# Mutating a nanobody against a bacterial helix-turn-helix protein

The starting design is a 118-residue nanobody with no reliably predicted position on its target, a bacterial DNA-binding helix-turn-helix protein. Every structure and outcome described here is computed, not measured.

Target sequence: METLQISLAAARVNAGMTQEEVAKRMHVSKTTIVNWEKGKIVPGIPEMEMLSRIYRIPQNNIFLPCYSTKSRIK

Starting nanobody: QVQLVESGGGLVQAGGSLRLSCAASRSDITFDFMGWYRQAPGKQRELVADISYDGDTNYADSVKGRFTIARDNAKNTAYLQMNSLKPEDTAVYYCNALYYGGSFKSLWGQGTQVTVSS

A model of the two together, with the target as the first chain:
């Protein structure tokens, strides 16, 4: 069964949060959140764990460019 | 170094209530989340409830409507009010807190046994 995935931006919107709110909780700038959502930079493993808790969604259900690339290669 | 001090567990009859407390040993740390996980014998640790610094709460479906989490940011303390307890709530309850100190850090309490007899 395929794992259903949504973008970081979709996960944030589904959680009802602004980029500024997430930036505050993640201890980063709003620009960092924007760049994560655009795929310009990839969040580290601890950051993804925190985002998963904030957004209340398993990491396996969040699309990241590097994980998406690995899935397509398989 | 900061520690979480838990209290409030014990043995209770089904339908009863307990209140868990979890206090941080330092007041100068801002915790992004405080909450409880529980682990019954032979099962994986599962989220029960957590609460953000700004008061946003999250509950497991199995406890929603029966448990209430709150926090006192001035005391760096979280409280879990557990009402209408069921035998299935029997577990070791672990306080958990997340904070940022150059990186995200997770703290765990020692665990407190909650036993609900039928």
């Amino acid at each position: 069964m395929e794992t259903l995935q949504i973008s970081l931006a979709a996960a944030r919107v589904n959680a009802g949060m602004t980029q500024e709110e997430v930036a505050k909780r993640m201890h980063v700038s709003k620009t960092t959140i924007v760049n994560w959502e655009k795929g310009k930079i990839v969040p580290g493993i601890p950051e993804m764990e925190m985002l998963s808790r904030i957004y209340r969604i398993p990491q396996n259900n969040i699309f990241l460019p590097c994980y998406s690339t690995k899935s397509r290669i398989k | 170094q900061v520690q979480l001090v838990e209290s409030g567990g014990g043995l209770v009859q089904a339908g009863g209530s307990l209140r868990l407390s979890c206090a941080a040993s330092r007041s100068d740390i801002t915790f992004d989340f405080m909450g409880w996980y529980r682990q019954a014998p032979g099962k994986q640790r599962e989220l029960v409830a957590d609460i953000s610094y700004d008061g946003d709460t999250n509950y497991a479906d199995s406890v929603k409507g029966r448990f209430t989490i709150a926090r006192d940011n001035a005391k760096n303390t979280a409280y879990l009010q557990m009402n209408s307890l069921k035998p299935e709530d029997t577990a070791v309850y672990y306080c958990n807190a997340l904070y940022y100190g150059g990186s995200f850090k997770s703290l765990w309490g020692q665990g407190t046994q909650v036993t609900v007899s039928s």

Residues are numbered sequentially along each chain, not by an antibody scheme. Each round mutates the working design, the best so far, and is compared with it.

## D32L

What happens when the binder's Asp32, in CDR1, becomes leucine? The aspartate has no known partners, since the design has no settled pose.

The predicted effect is negative, and the mutation is dropped. The variant has no settled pose either, so contacts cannot explain the result.

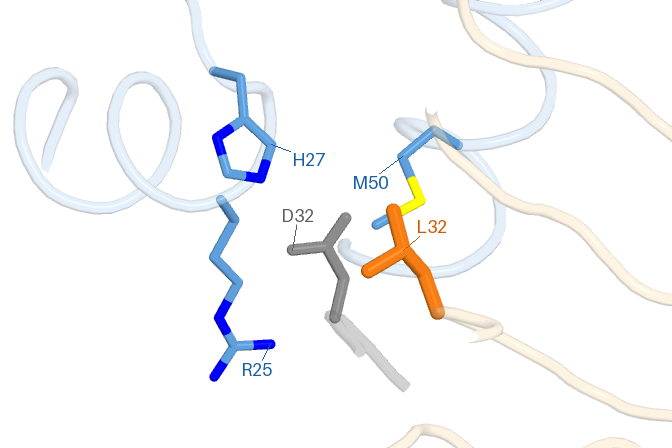
D32L near target Arg25, His27 and Met50, with the old side chain gray, the new one orange and target residues blue. Only one of the repeated predictions is pictured each time, with dashes for its possible hydrogen bonds; the text follows the consensus of the predictions, so the two can differ.

## Y100F

Does it matter if the binder's Tyr100, in CDR3 and likewise without known partners, loses its hydroxyl?

The predicted effect is about neutral, so tyrosine stays. The variant does place Phe100 against the target's His27, but that brings no overall gain.

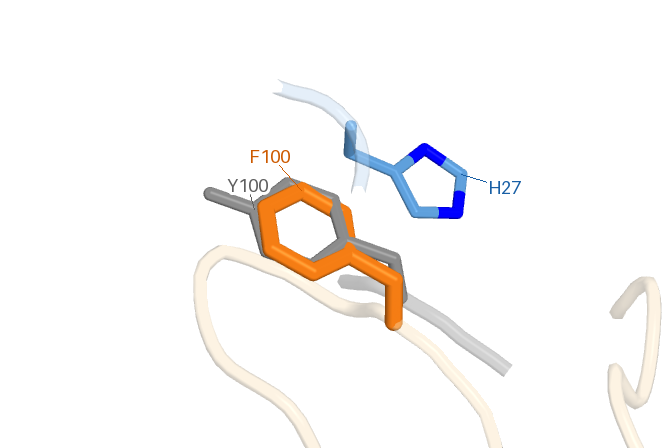
Y100F beside target His27.

## T57P

How does proline fare in place of the binder's Thr57, a CDR2 residue with no established contacts?

The predicted effect is positive, and T57P enters the working design. The nanobody now has a defined pose, with the Pro57 backbone hydrogen-bonded to the target's Arg56. Proline restricts backbone motion and may hold this stretch in a suitable shape.

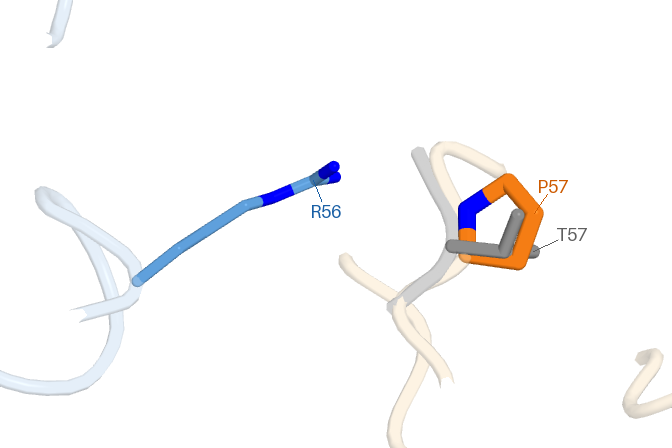
T57P and target Arg56, with the old binder laid onto the new pose.

## Y100D

The binder's Tyr100 now rests against the target's His27. What does aspartate do there?

The predicted effect is strongly negative, and tyrosine is kept. The variant has no dependable pose. A short, charged side chain is probably a poor substitute for a ring lying against histidine.

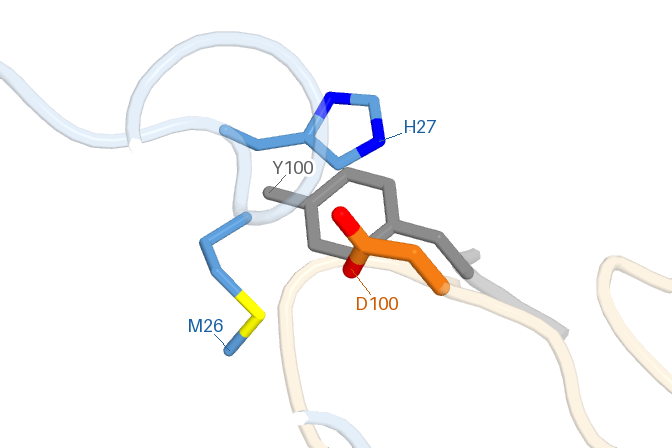
Y100D near target Met26 and His27, with the variant laid onto the earlier pose.

## F104W

In CDR3, the binder's Phe104 lies against the target's Met26, His27, Pro46, Glu47 and Met50. What comes of enlarging it to tryptophan?

Here the predicted effect is positive, and F104W is carried forward. Trp104 keeps those partners and adds a hydrogen bond to the Met26 backbone. The likely advantage is that tryptophan offers an NH donor as well as a broad ring. Nearby, the binder's Tyr37 gains packing and a hydrogen bond with the target's Arg53, while the binder's Asp50 stops packing against that arginine.

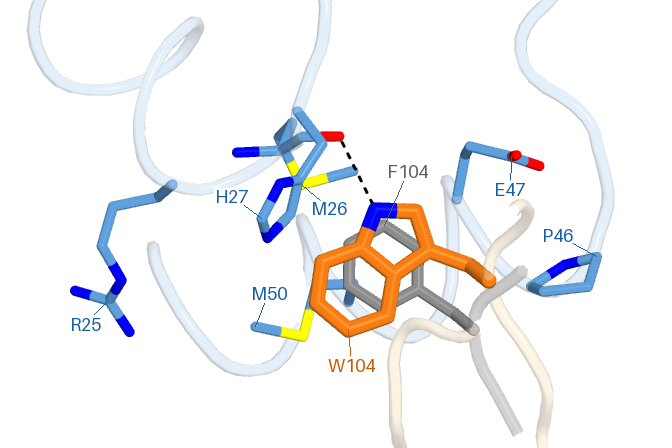
F104W among target Arg25, Met26, His27, Pro46, Glu47 and Met50.

## D50K+N96E+L98I

These binder positions all meet the target's Arg53: Asp50 in CDR2 through a salt bridge, Asn96 in CDR3 through a hydrogen bond, and Leu98 through packing that extends to the target's Glu49 and Met50. What if they become lysine, glutamate and isoleucine?

The predicted effect is large and negative, and none is kept. No reliable pose remains. Lysine would put a positive charge beside the arginine, a plausible cause, but the mutations cannot be judged separately.

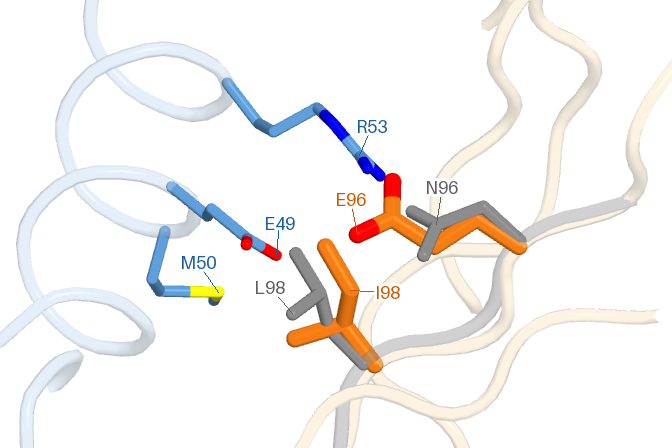
L98I and N96E near target Glu49, Met50 and Arg53, with the variant laid onto the earlier pose.

## S106M

The binder's Ser106, in CDR3, hydrogen-bonds to the target's Glu49. How does methionine compare?

The predicted effect is strongly positive, and S106M joins the working design. Met106 packs against Glu49, while the binder's Tyr37 leaves the target's Arg53 to pack and hydrogen-bond with Glu49. The binder's Leu47 settles against Arg53. The longer, nonpolar side chain probably covers more surface, with Tyr37 supplying the polar partner that the glutamate loses.

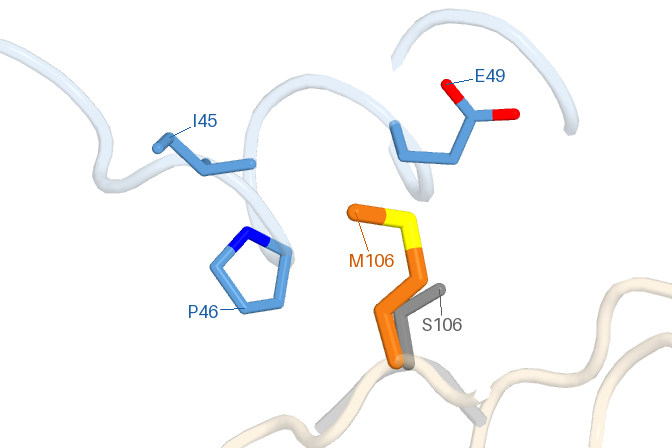
S106M with target Ile45, Pro46 and Glu49.

## P57Y+N58W+Y100T

The binder's Pro57 has a backbone hydrogen bond to the target's Arg56, and its Asn58 leans on the same arginine. Its Tyr100 touches the target's His27. What follows from tyrosine, tryptophan and threonine at these positions?

Little changes in the prediction, so the working design stands. Tyr57 has no lasting contact, but Trp58 still meets Arg56 and Thr100 still meets His27. The salt bridge to Arg56 passes from the binder's Asp56 to its Asp50, and its Leu98 reaches the target's Pro46. Gains and losses may cancel.

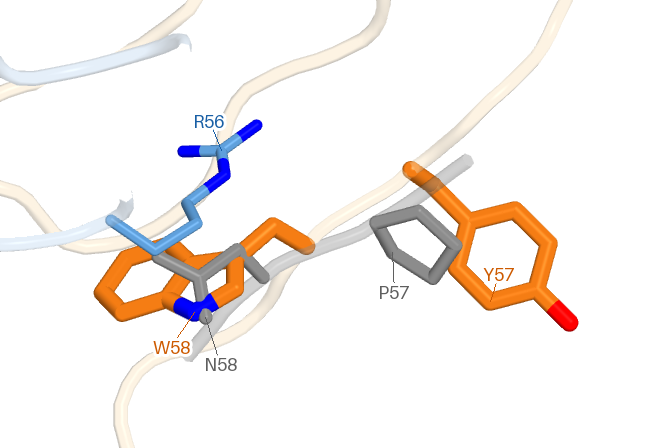
N58W and P57Y beside target Arg56.

## Y100F

With the binder's Tyr100 lying against the target's His27 in the present working design, what does phenylalanine do?

Again the predicted effect is neutral, and the mutation is set aside. Phe100 makes the same contact, suggesting that the hydroxyl contributes little.

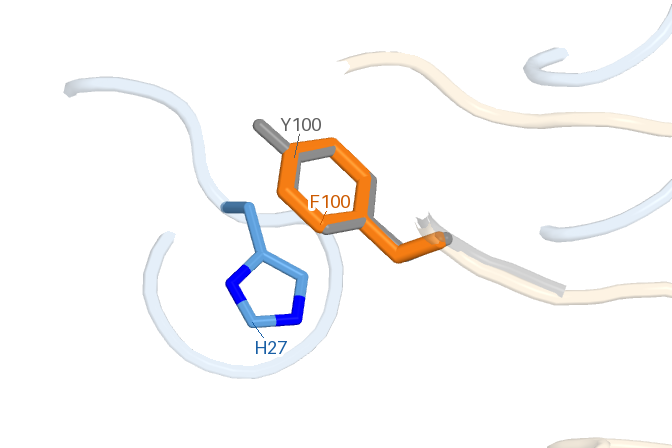
Y100F next to target His27.

## L98R

The binder's Leu98 nestles against the target's Glu49, Met50 and Arg53. What is the result of putting arginine there?

The predicted effect is sharply negative, so leucine stays. The variant cannot be placed with confidence. Although arginine could in principle pair with Glu49, it brings bulk and positive charge close to Arg53, at a spot that appears to prefer nonpolar packing.

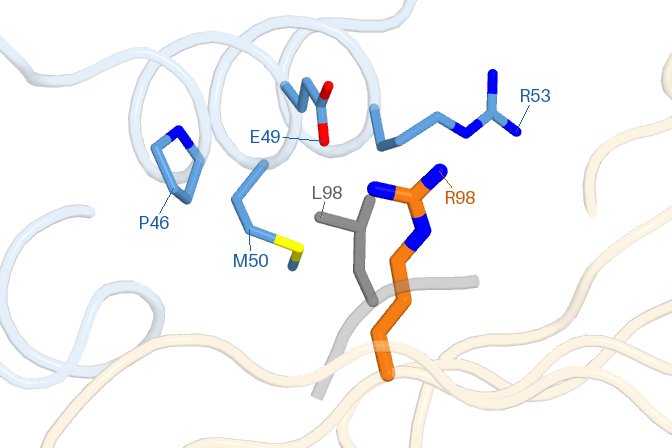
L98R among target Pro46, Glu49, Met50 and Arg53.

## Y100S

What if the binder's Tyr100, resting on the target's His27, shrinks to serine?

The predicted effect is negative, and serine is not adopted. Ser100 only grazes His27. Tyrosine, phenylalanine and threonine all maintain that contact, so the position seems to need some nonpolar surface, though not necessarily a ring.

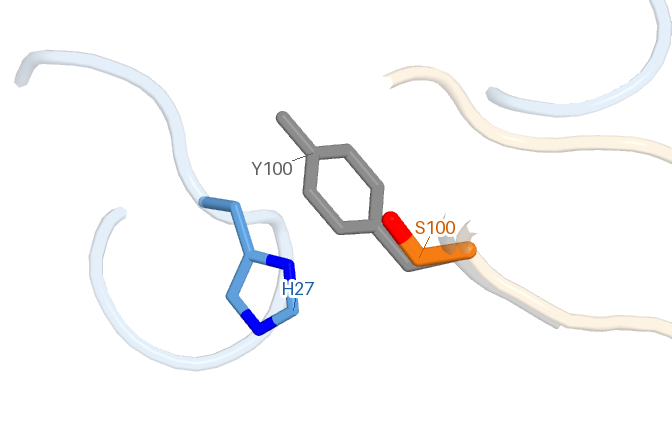
Y100S beside target His27.

## N58I+G101S+W104F

The binder's Asn58 touches the target's Arg56, and its Gly101 has no consistent partner. Its Trp104 covers the target's Met26, His27, Pro46, Glu47 and Met50 and hydrogen-bonds to the Met26 backbone. How do isoleucine, serine and phenylalanine fare in their places?

Together their predicted effect is strongly negative, and all are discarded. The pose becomes uncertain. Reversing F104W removes a hydrogen-bond donor and probably contributes, but phenylalanine supported a pose earlier, so the other mutations may matter too.

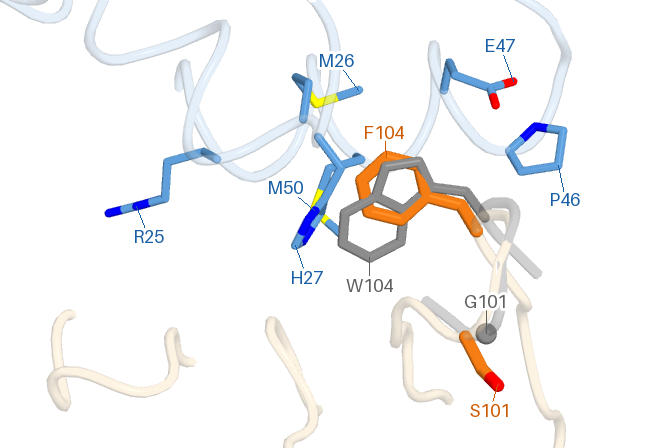
W104F and G101S near target Arg25, Met26, His27, Pro46, Glu47 and Met50.

## K105R

The binder's Lys105, in CDR3, just brushes the target's Pro46. Does arginine behave differently?

The predicted effect is negligible, and lysine remains. Arg105 touches Pro46 just as lightly, as might be expected of a similar side chain at the edge of the interface.

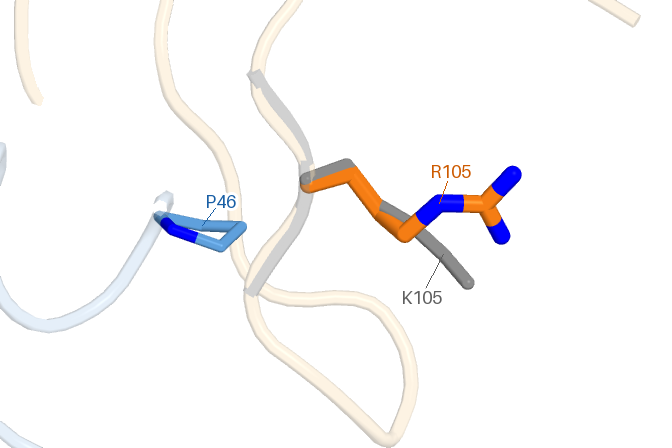
K105R near target Pro46.

## D32N+F33L+D50N

In CDR1, the binder's Asp32 touches the target's Met50, and its Phe33 lies across the target's Met50, Arg53 and Ile54. The binder's Asp50 packs and forms a salt bridge with Arg53. What happens when both aspartates become asparagine and the phenylalanine becomes leucine?

A large negative effect is predicted, and the working design is unchanged. The variant has no well-defined pose. Losing the charge opposite Arg53 or the aromatic surface could each be responsible, and this round does not isolate any mutation.

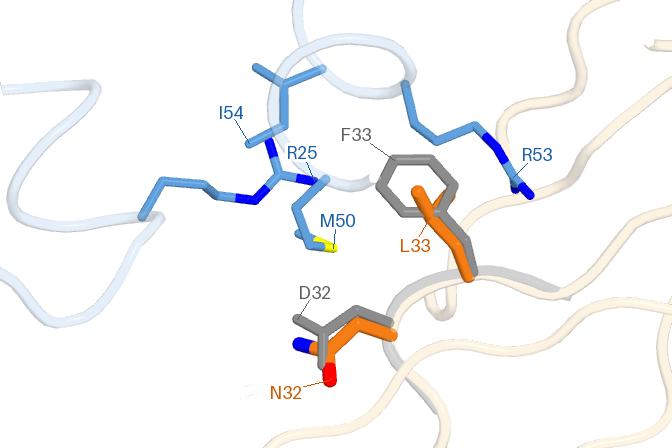
F33L and D32N near target Arg25, Met50, Arg53 and Ile54, with the variant laid onto the earlier pose.

## Y53R+N58H+Y100F

The binder's Tyr53, in CDR2, has no regular partner, while its Asn58 rests on the target's Arg56 and its Tyr100 on the target's His27. What do arginine, histidine and phenylalanine bring?

The predicted effect is positive, and all three are carried forward. His58 both packs against Arg56 and hydrogen-bonds to it. Phe100 stays on His27, and the binder's new arginine finds no stable contact. The binder's Asp50 takes over the Arg56 salt bridge from its Asp56, its Pro57 loses the backbone hydrogen bond, and its Leu98 gains the target's Pro46. Y100F alone was neutral and His58 is a plausible contributor, but the gain can only be assigned to the set.

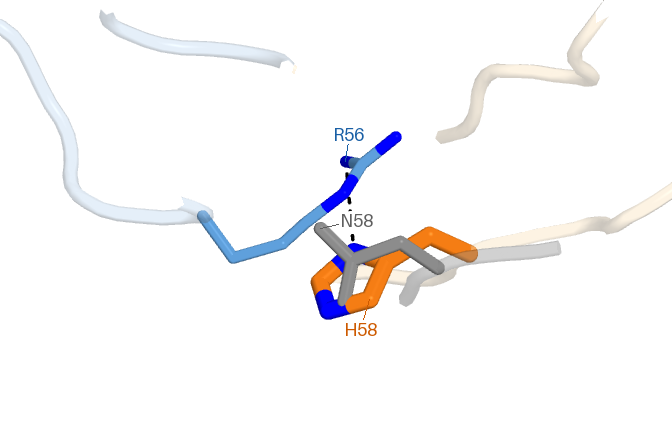
N58H beside target Arg56.

## L98Q

The binder's Leu98 now fits against the target's Pro46, Glu49, Met50 and Arg53. How does glutamine, similar in size but polar, compare?

The predicted effect is strongly negative, and leucine is retained. Gln98 hydrogen-bonds to Arg53 but packs only against Met50. The binder's Tyr37 loses Glu49 and its Leu47 loses Arg53, although its Phe33 picks up the target's Ile54. The new hydrogen bond apparently cannot repay the lost packing.

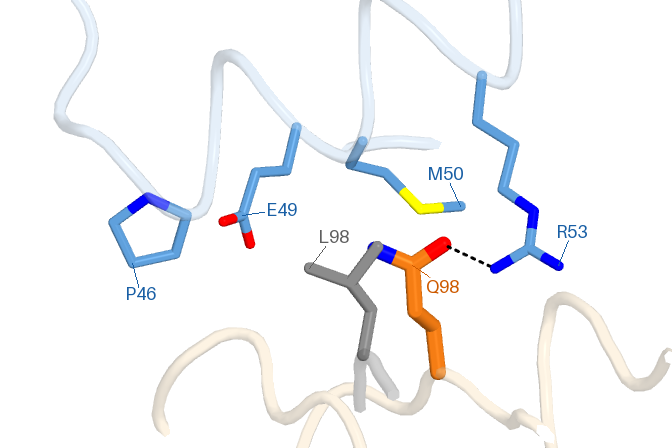
L98Q among target Pro46, Glu49, Met50 and Arg53.

## The resulting design

Which design comes out best? It carries Y53R+T57P+N58H+Y100F+F104W+S106M, is predicted to be far better than the start, and has a confidently modelled interface.

Final nanobody: QVQLVESGGGLVQAGGSLRLSCAASRSDITFDFMGWYRQAPGKQRELVADISRDGDPHYADSVKGRFTIARDNAKNTAYLQMNSLKPEDTAVYYCNALYFGGSWKMLWGQGTQVTVSS

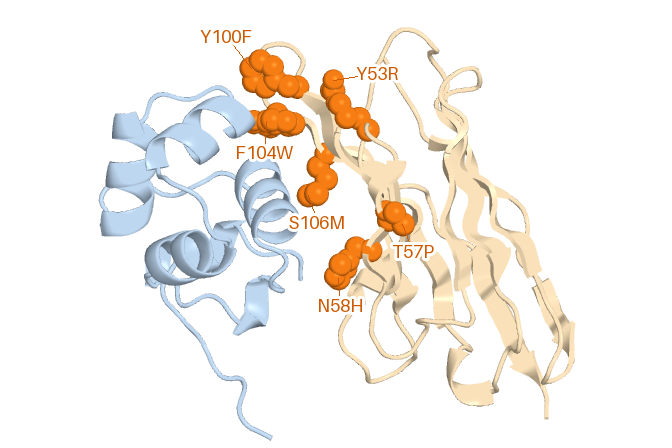
The whole final complex, with the target pale blue, the binder pale orange and side chains that differ from the start as orange spheres.

## What does this target want from a binder?

The predictions favor nonpolar CDR3 side chains over the target's helical surface from Ile45 to Arg53. The binder's Leu98 sits centrally, and Met106 covers the target's Ile45, Pro46, Glu49 and Ile73. Tryptophan is favored at binder position 104, where it spans the target's Met26, His27, Glu47 and Met50 and bonds to the Met26 backbone. Tyrosine or phenylalanine at position 100 suits the target's His27.

The target's Arg53 and Arg56 are met by acidic and hydrogen-bonding groups. The binder's Asp50 bridges both, Asn96 bonds to Arg53, and His58 bonds to Arg56, next to the favored proline at 57. The binder's Asp32 and Phe33 cover the target's Met50. Framework residues also take part, though none was mutated: Tyr37, Gln44, Leu47 and Trp108 meet the target's Glu49, Asn60, Arg53 and Ile73, respectively.

The predictions argue against arginine or glutamine at binder position 98, aspartate or serine at 100, and leucine at 32. They also disfavor removing the negative charge at binder position 50, though that was only tried alongside other mutations.